Researcher: How does a small protein grip a surface where charged side chains crowd around patches of alanine, valine and tryptophan? That is the problem at this site on an HTH rpiR-type domain-containing protein from Hyphomicrobiales.

The target sequence is: MIDHTDADSGVAQASALLKRHYDATAATLSRSERLIADYLLTLAPADLAFRSAGEIALATGTSDATVIRTARRLGFSGLPELKRLVNRPIATHTAPSARLNHKIKSVAPDAKAARDAVFDAAQEILESTREALDPAAIEQAVALFETSGAIWCVGIGVAEQPARHLATGLLRAGLVTHVVSSSGFDLANSMIGLRPGDSIVLFHAATRRKDVAALIAHAGSMDVSVILVSGAQLNELYRDHVAVALRSVAVASKLASWLLGAMVIGDLLTFRFSARNPERAAQTHDQLNQLRSKFE

The starting minibinder, 86 residues long, is: MDEEKLKEAMEKFVEIMEEIRDANREKPTKEQLEKLLDLMDKIVEYGTEEEKDEFADYLIENYGYDHPGHPLVIEMFKERVYFADE

Structure prediction before any mutation:
């Protein structure tokens, strides 16, 4: 050992993850499996990563099959997963999105597996979105609604869905709302009615778009506040160019959509606005009932 | 050619991840963010679905969520790999 290793006695540290798995499962291991686990615990993570099942078997006087079985008894899907996770920082080992993403790629063979994967992804989106939402930012967005002329709910493509959802909720709470789902030149045409004192709620997940950038810049030049609902990339890119940046956590998978978090953010904004403005909401409800009686 | 461009983009991406950690930053600087976004665009353009997925796993495995400056960048890249079209 050339080291470069001055501290020969403690340099090769076992993975904390591997040790936790060993401690949790030691009572279930056979004698041969314990020999393997003990051997693995003597290896630095990098050394373990380069050991094949055959090399481990040779070193422990066991078989490849027993090595693979030991990795499974320790709580991994096999030796490749053990090696991969042992070489990760601890935070990564507990990150729900990393585990879920791996699971989705390997385990949707039937409707039960697909159900579980989709609901697990949805649960992660909801929890992560809740953790990412700053209550002060929600209050700021609602305060903007309270002083705005009209609220322009903008969403291109599939983002039209949360935009329309929010617009409907705010309309029923007493605000004047517009839904815009156009892009390019049609977006410009649709926004011609935008006036100083209006607000925009812009739903856009992740990709950089010229028309989105132009809309944000135009709003800034017109004294129109923008509330951005996006994933992390656009939140960070536009944080200093919008009045409020709200993050729908857009992780996990192609099986579950960032739209789930965006819809819930819409519910949250509508609920909070109505809670802060109960008389306005009640008056709007009464007006709606009166108007509906005329369309009977 | 696309393989060389992909490798170069991934290497530059990793260099910025190391810079963020070495400077003990809580977030990338605005300049770093713009460079990262450009590199993400290149990786998405030049990488196969498998290559993009493997790089996401690499970033998670090697940087994880331990350093406060890395989670945002990893989440941004996962968004670019795993989102469907807008």
């Amino acid at each position: 050992m050339i080291d470069h290793t001055d501290a020969d006695s403690g340099v090769a540290q076992a993975s904390a993850l591997l040790k936790r798995h060993y401690d949790a499962t030691a009572a279930t291991l056979s004698r041969s499996e314990r020999l393997i686990a003990d051997y693995l615990l003597t290896l630095a993570p990098a050394d373990l990563a380069f050991r094949s099942a055959g090399e481990i078997a040779l070193a422990t006087g066991t078989s490849d099959a027993t090595v693979i079985r030991t990795a499974r008894r320790l709580g991994f899907s096999g030796l490749p997963e053990l090696k991969r996770l042992v070489n990760r920082p601890i935070a990564t080992h507990t990150a729900p999105s990393a585990r879920l993403n791996h699971k989705i790629k390997s385990v949707a063979p039937d409707a039960k597996a697909a159900r579980d994967a989709v609901f697990d992804a949805a649960q992660e989106i909801l929890e992560s979105t809740r953790e990412a939402l700053d209550p002060a930012a929600i209050e700021q967005a609602v305060a903007l609604f309270e002083t705005s002329g009209a609220i322009w709910c903008v969403g291109i493509g599939v983002a039209e869905q949360p935009a329309r959802h929010l617009a409907t909720g705010l309309l029923r709470a007493g605000l004047v709302t517009h839904v815009v789902s156009s892009s390019g030149f049609d977006l410009a045409n649709s926004m011609i009615g935008l006036r100083p004192g209006d607000s925009i709620v812009l739903f856009h997940a992740a990709t950089r778009r010229k028309d989105v950038a132009a809309l944000i810049a135009h709003a800034g030049s017109m004294d129109v506040s923008v509330i951005l609902v996006s994933g992390a990339q656009l939140n960070e890119l536009y944080r200093d160019h919008v009045a409020v940046a709200l993050r729908s956590v857009a992780v996990a998978s192609k099986l579950a959509s960032w739209l789930l978090g965006a819809m819930v953010i819409g519910d949250l904004l509508t609920f909070r606005f109505s809670a802060r403005n109960p008389e306005r909401a009640a008056q709007t409800h009464d007006q709606l009932n009166q108007l509906r009686s005329k369309f009977e | 050619m696309d393989e060389e461009k992909l490798k170069e983009a991934m290497e530059k991406f990793v260099e910025i991840m190391e810079e963020i950690r070495d400077a003990n930053r809580e977030k990338p600087t605005k300049e770093q963010l713009e460079k990262l976004l450009d590199l993400m665009d290149k990786i998405v353009e030049y990488g196969t679905e498998e290559e993009k997925d493997e790089f996401a796993d690499y970033l998670i495995e090697n940087y994880g969520y331990d350093h406060p400056g890395h989670p945002l960048v990893i989440e941004m890249f996962k968004e670019r790999v795993y989102f469907a079209d807008e």

Modeller: All the structures and binding changes here are computational predictions, not observations. Every mutation is in the binder, and each mutant is compared with the working design, the best one so far.

Researcher: Does phenylalanine 83 to tyrosine leave binding unchanged?

Modeller: No, predicted binding goes up. In the loop after helix 4, Phe83 rests against target Ala205, Ala250 and Trp258. Tyrosine still touches Ala250 and Trp258 and adds hydrogen bonds to their backbone as the binder shifts. Its hydroxyl probably lets it use polar groups beside a nonpolar patch. Tyr83 enters the working design.

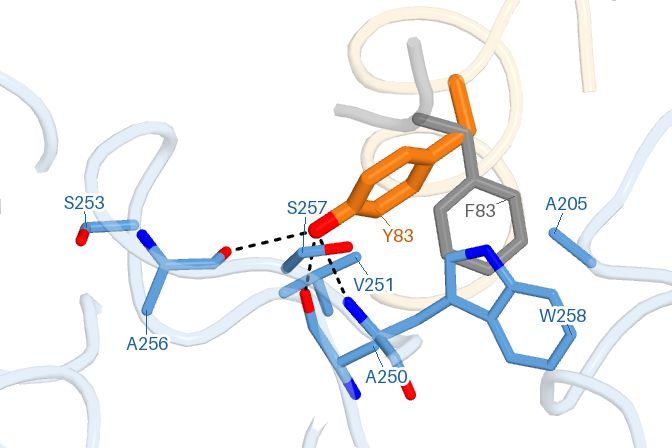
Phenylalanine 83 to tyrosine, with the old side chain gray, the new one orange, and target residues including Ala205, Ala250 and Trp258 blue. Dashes in these pictures mark polar contacts in a single prediction; the text counts only contacts that most of the models share.

Researcher: What's the likely effect of leucine 37 to glutamate?

Modeller: Likely a loss in binding. Leu37, in helix 2, lies against target Arg208, Gln233 and Leu237. Glutamate trades that packing for a salt bridge to Arg208, while the binder moves and its Asp38 and Asp41 lose their bridges to that arginine. The added charge seems poor compensation.

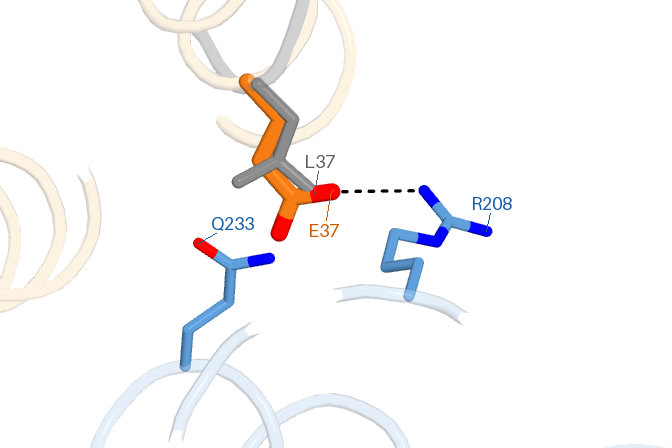
Leucine 37 to glutamate beside target Arg208 and Gln233, with the old binder overlaid on the new pose.

Researcher: Is aspartate 41 to glutamate expected to increase affinity?

Modeller: No; no real change is expected. Either acid reaches from helix 2 to form a salt bridge with target Arg208, so the extra length apparently offers little. Asp41 stays.

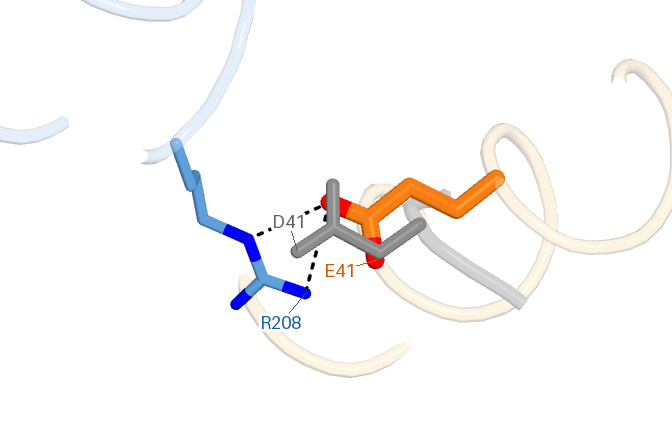
Aspartate 41 to glutamate beside target Arg208.

Researcher: Does lysine 27 to arginine leave binding unchanged?

Modeller: No, modelled binding goes up. Both loop residues form a salt bridge with target Glu236 near the like charge of target Arg239. Arginine's broad guanidinium group may pair better with the acid, and binder Leu33 gains contact with target Leu237, but the contacts do not settle the cause. Arg27 is carried forward.

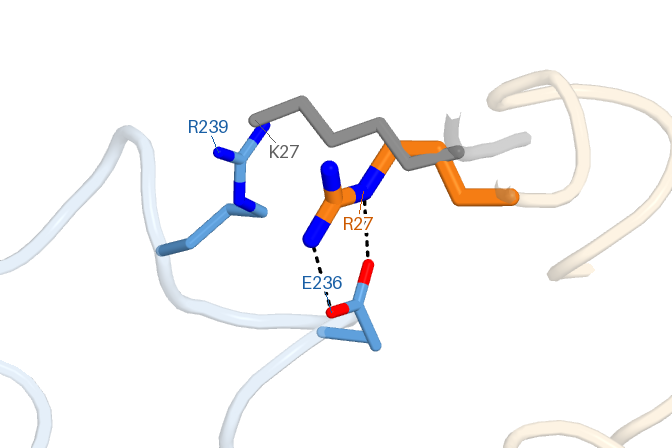
Lysine 27 to arginine beside target Glu236 and Arg239.

Researcher: What's the likely effect of leucine 72 to tyrosine with glutamate 86 to asparagine?

Modeller: Likely a large loss in binding. Leu72, in helix 4, touches target Glu236; tyrosine also reaches target Arg247 and hydrogen-bonds to the backbone of target Ala232. At the binder's tail, asparagine loses Glu86's backbone hydrogen bond to target His204 and only grazes target Val158. The binder shifts, and its Asp53 loses a salt bridge to target Lys254. The bulky ring may displace the helix, but either mutation could be responsible.

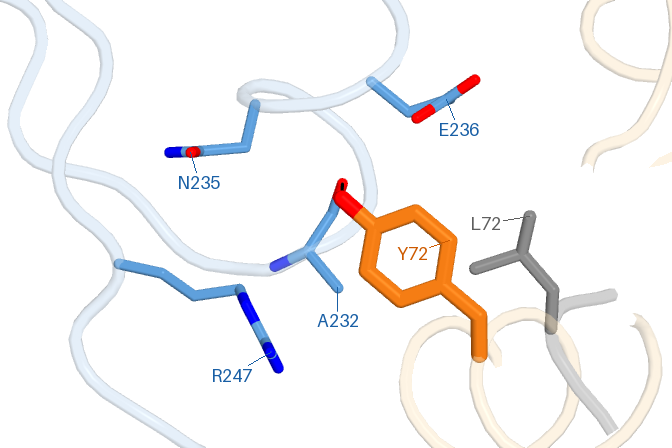
Leucine 72 to tyrosine among target Ala232, Asn235, Glu236 and Arg247.

Researcher: Is methionine 76 to arginine, with tyrosine 82 to threonine, expected to increase affinity?

Modeller: No; a large decrease is expected. In helix 4, Met76 nestles against target Ala232, Gln233 and Glu236, and Tyr82 against target Val251, Ser253 and Lys254. The mutant cannot be placed reliably, so its contacts are unknown. Putting charge into a packed spot and removing a ring could both be costly.

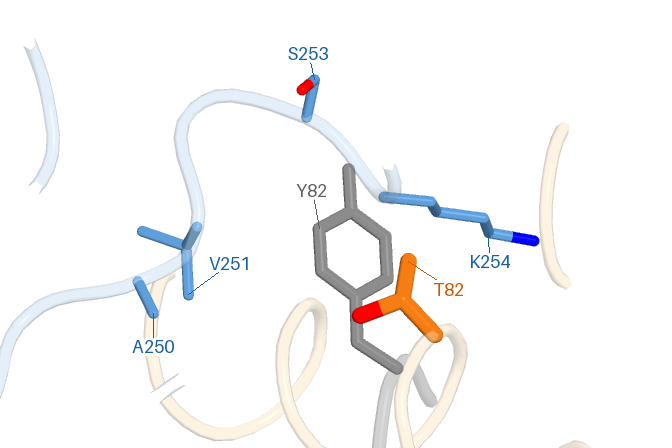
Tyrosine 82 to threonine, overlaid on the earlier pose near target Val251, Ser253 and Lys254.

Researcher: Does asparagine 62 to lysine leave binding unchanged?

Modeller: Yes, predicted binding is about the same, although the binder shifts. Neither residue at this helix 3 position keeps a lasting contact with the target, which probably explains the indifference to charge. Asn62 stays.

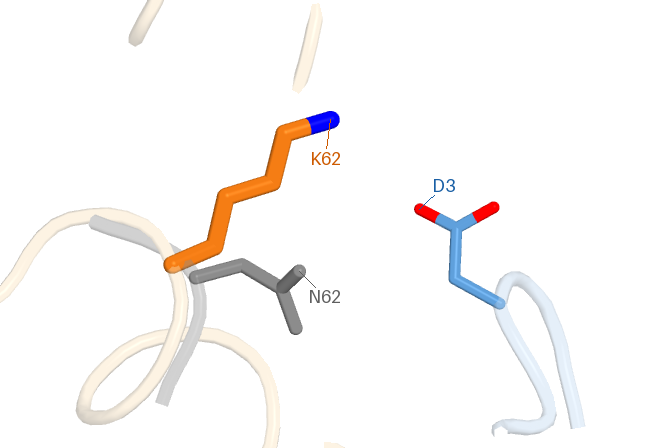
Asparagine 62 to lysine with target Asp3, the old binder overlaid on the new pose.

Researcher: What's the likely effect of aspartate 66 to valine with methionine 76 to glutamine?

Modeller: Likely a large loss in binding, with no trustworthy arrangement of the complex. Asp66, in a loop, has no stable target partner in the working design, so suspicion falls on swapping Met76's nonpolar packing for an amide that prefers water. Still, valine could also disturb the loop.

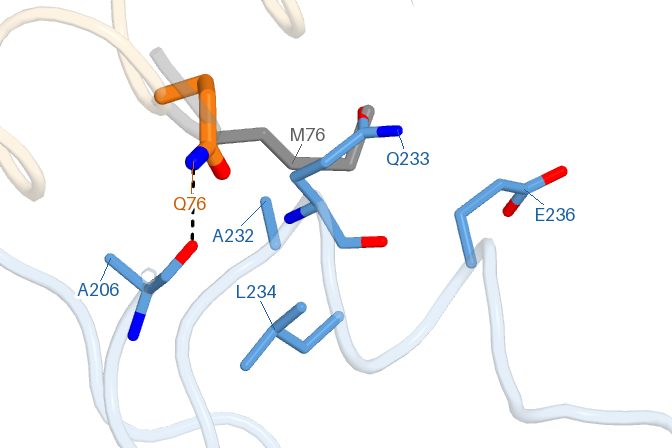
Methionine 76 to glutamine near target Ala232, Gln233 and Glu236.

Researcher: Is arginine 80 to glutamine expected to increase affinity?

Modeller: No; a decrease is expected. Arg80, in helix 4, only brushes target Thr207 and Gln233. Glutamine gains a hydrogen bond to Gln233, but the binder moves and its Glu86 loses the backbone hydrogen bond to target His204. The rearrangement may outweigh the local gain.

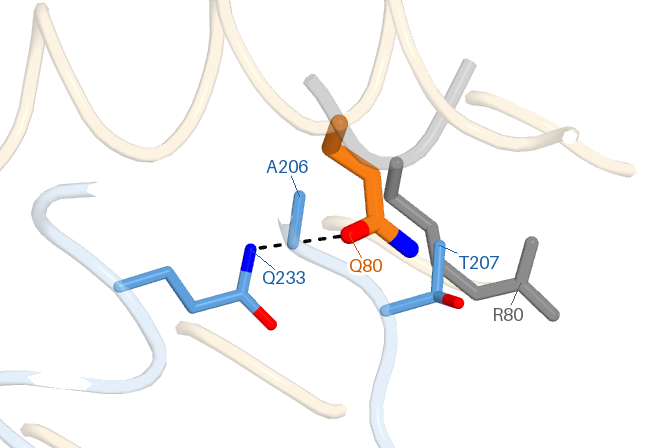
Arginine 80 to glutamine beside target Ala206, Thr207 and Gln233.

Researcher: Does methionine 76 to lysine, with tyrosine 82 to threonine, leave binding unchanged?

Modeller: No, predicted binding falls sharply, and the binder's placement becomes uncertain. Lysine is long and flexible like methionine, but its charge may be hard to accommodate against target Ala232. The ring that rests on target Val251 and Lys254 is also gone, so the effects cannot be separated.

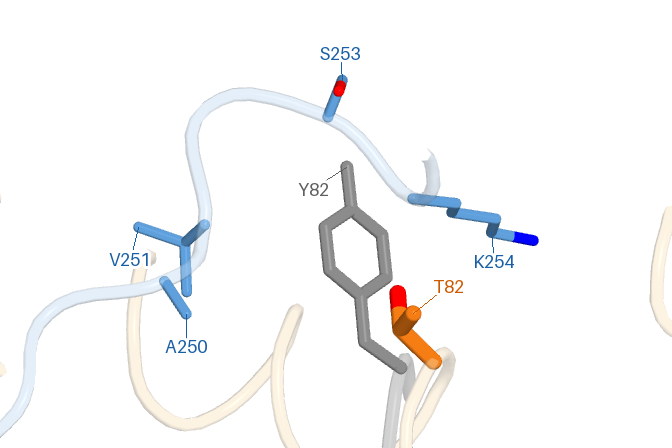
Tyrosine 82 to threonine in this mutant, superimposed on the earlier pose by target Val251, Ser253 and Lys254.

Researcher: What's the likely effect of glutamate 75 to alanine with glutamate 79 to arginine?

Modeller: Likely a large loss in binding. From helix 4, Glu75 forms a salt bridge with target Arg247, while Glu79 hydrogen-bonds to the backbone of target Ala232 and Gln233. No dependable structure emerges for the mutant complex. Alanine cannot form that bridge, and arginine's side chain cannot accept hydrogen bonds as glutamate does, so both may contribute.

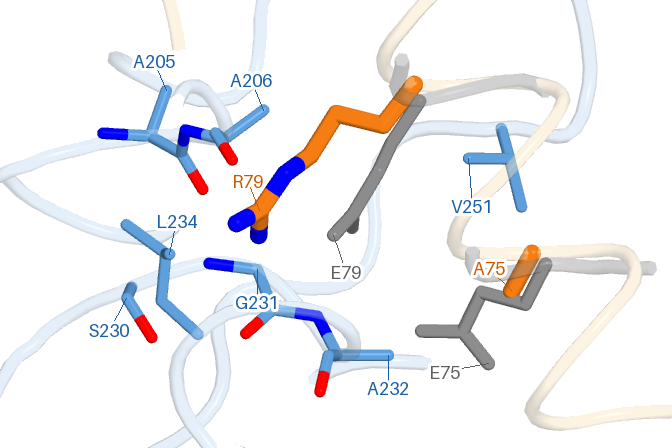
Glutamate 79 to arginine and glutamate 75 to alanine, overlaid on the earlier pose near target Ala206, Gly231, Ala232 and Val251.

Researcher: Is arginine 27 to valine expected to increase affinity?

Modeller: No; a decrease is expected. The loop's salt bridge to target Glu236 disappears, and short, uncharged valine finds no consistent partner. Together with the lysine comparison, this suggests the position rewards reach and positive charge.

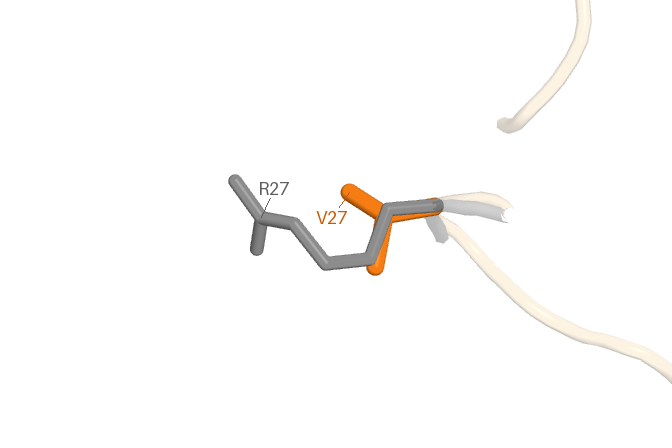
Arginine 27 to valine, the old binder overlaid on the new pose, with no target residue close enough to draw.

Researcher: Does leucine 37 to phenylalanine leave binding unchanged?

Modeller: No, computed binding goes down. The ring keeps leucine's contacts with target Arg208, Gln233 and Leu237. However, binder Leu33 parts from target Glu236 and Leu237, and binder Glu79 loses its hydrogen bond to the Gln233 backbone. The greater bulk may unsettle its neighbours.

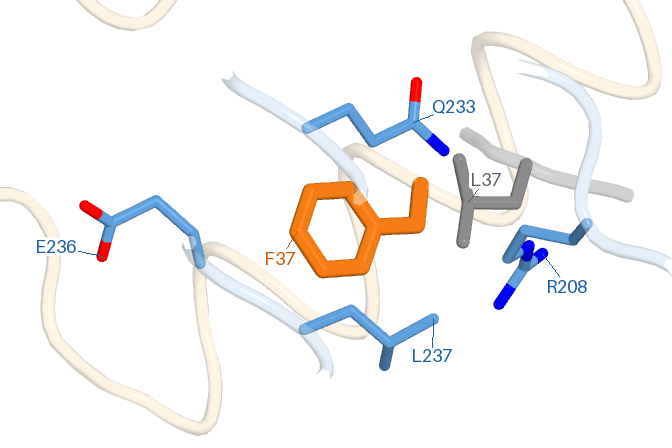
Leucine 37 to phenylalanine among target Arg208, Gln233, Glu236 and Leu237.

Researcher: What's the likely effect of leucine 37 to tyrosine with glutamate 86 to methionine?

Modeller: Likely a large loss in binding. Tyrosine retains leucine's partners, and methionine extends the tail's packing from target Val158 to Trp258 and Leu259, with new backbone hydrogen bonds. Yet the binder shifts, and its Glu75 stops packing against target Ala232 and Val251. A ring at 37 may again fit poorly, or the tail may pull helix 4 out of place.

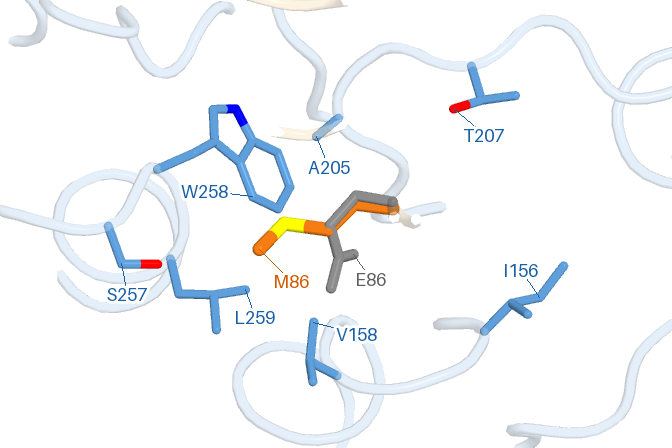
Glutamate 86 to methionine near target Val158, Ala205, Trp258 and Leu259.

Researcher: Is tyrosine 83 to glycine expected to increase affinity?

Modeller: No; a decrease is expected. Glycine gives up the ring's packing against target Ala250, Ser257 and Trp258, along with its hydrogen bonds to the target backbone, and the binder repositions. Having no side chain, glycine probably leaves the patch uncovered and the loop looser.

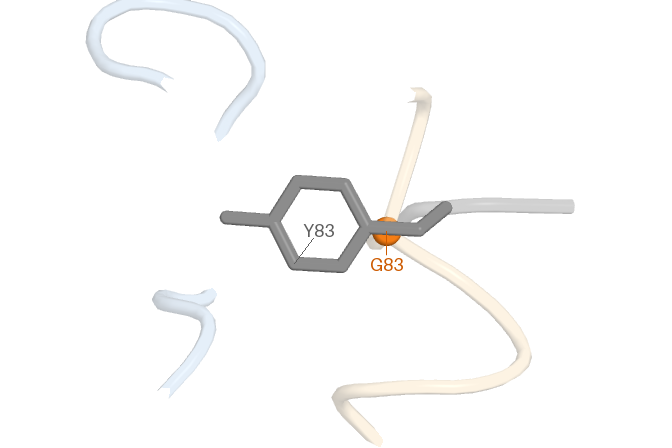
Tyrosine 83 to glycine, the old binder overlaid on the new pose, with no target residue near enough to show.

Researcher: Does leucine 72 to isoleucine, with glutamate 86 to leucine, leave binding unchanged?

Modeller: No, predicted binding goes up. Isoleucine keeps contact with target Glu236 and adds target Arg247, while Leu86 loses the bond to target His204 and merely skims target Val158. As the binder shifts, its Glu75 packs against Arg247 and its Glu79 gains a hydrogen bond to target Gln233, though its Leu37 loses some contacts. Helix 4 may sit better, but neither mutation can be credited alone. Both join the working design.

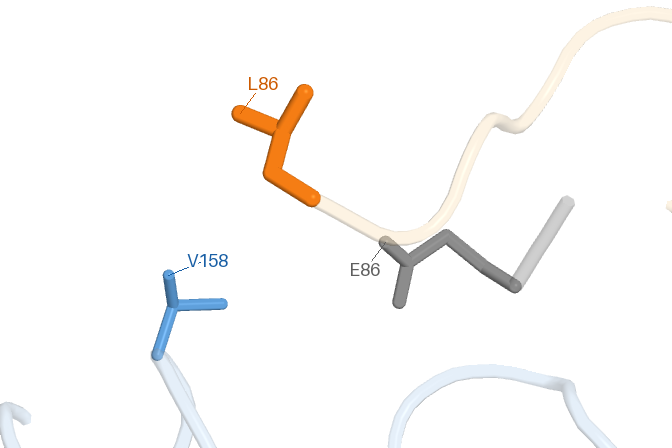
Glutamate 86 to leucine beside target Val158, with the old binder overlaid on the new pose.

Researcher: What's the likely effect of tyrosine 65 to glutamine with tyrosine 82 to threonine?

Modeller: Likely a large loss in binding. Tyr65, in a loop, lies against target Asp64 and Ala65 and hydrogen-bonds to Asp64; glutamine holds neither. Threonine hardly reaches target Val251 and Lys254, which Tyr82 covers. The binder moves, and its Glu79 loses some contacts too. Both rings plausibly brace the interface, though their shares are unknown.

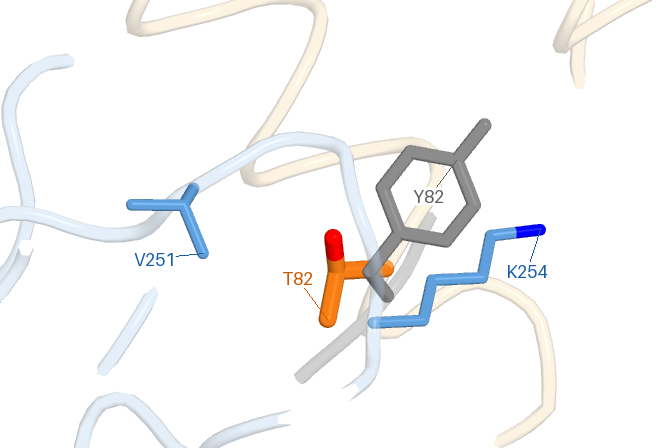
Tyrosine 82 to threonine beside target Val251 and Lys254.

Researcher: Which design comes out best overall?

Modeller: The one combining lysine 27 to arginine, leucine 72 to isoleucine, phenylalanine 83 to tyrosine and glutamate 86 to leucine. It is predicted to bind far better than the start, with a confidently modelled interface.

Its sequence is: MDEEKLKEAMEKFVEIMEEIRDANRERPTKEQLEKLLDLMDKIVEYGTEEEKDEFADYLIENYGYDHPGHPIVIEMFKERVYYADL

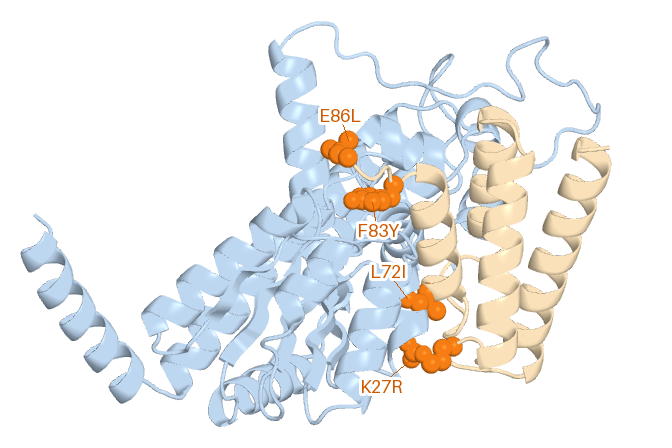
The whole final complex, with the target pale blue, the binder pale orange and side chains that differ from the start as orange spheres.

Researcher: What does this target want from a binder?

Modeller: The predictions favor an interface built on helix 4, with Met76 against target Ala232, Gln233 and Glu236, Glu75 paired with target Arg247, and Glu79 bonded to the target backbone. Compact, nonpolar Ile72 and aromatic Tyr82 flank them, with Tyr65 in the preceding loop. The evidence for all these, and for Leu86, comes from paired mutations.

Single mutations argue more directly for a ring at binder position 83, preferably tyrosine, near target Trp258, although its hydrogen bonds are absent from the final model. They also favor a long positive side chain at 27, preferably arginine, facing target Glu236, and leucine at 37. At binder position 41, either acid serves target Arg208.

The predictions argue against an acid or a ring at 37, glutamine at 80, and stripping back 27 or 83. They also disfavor combinations that make 76 polar or charged, remove the acids at 75 and 79, put tyrosine at 72 or shrink 82 to threonine. Even a new contact is best avoided if it displaces the ones that carry the interface.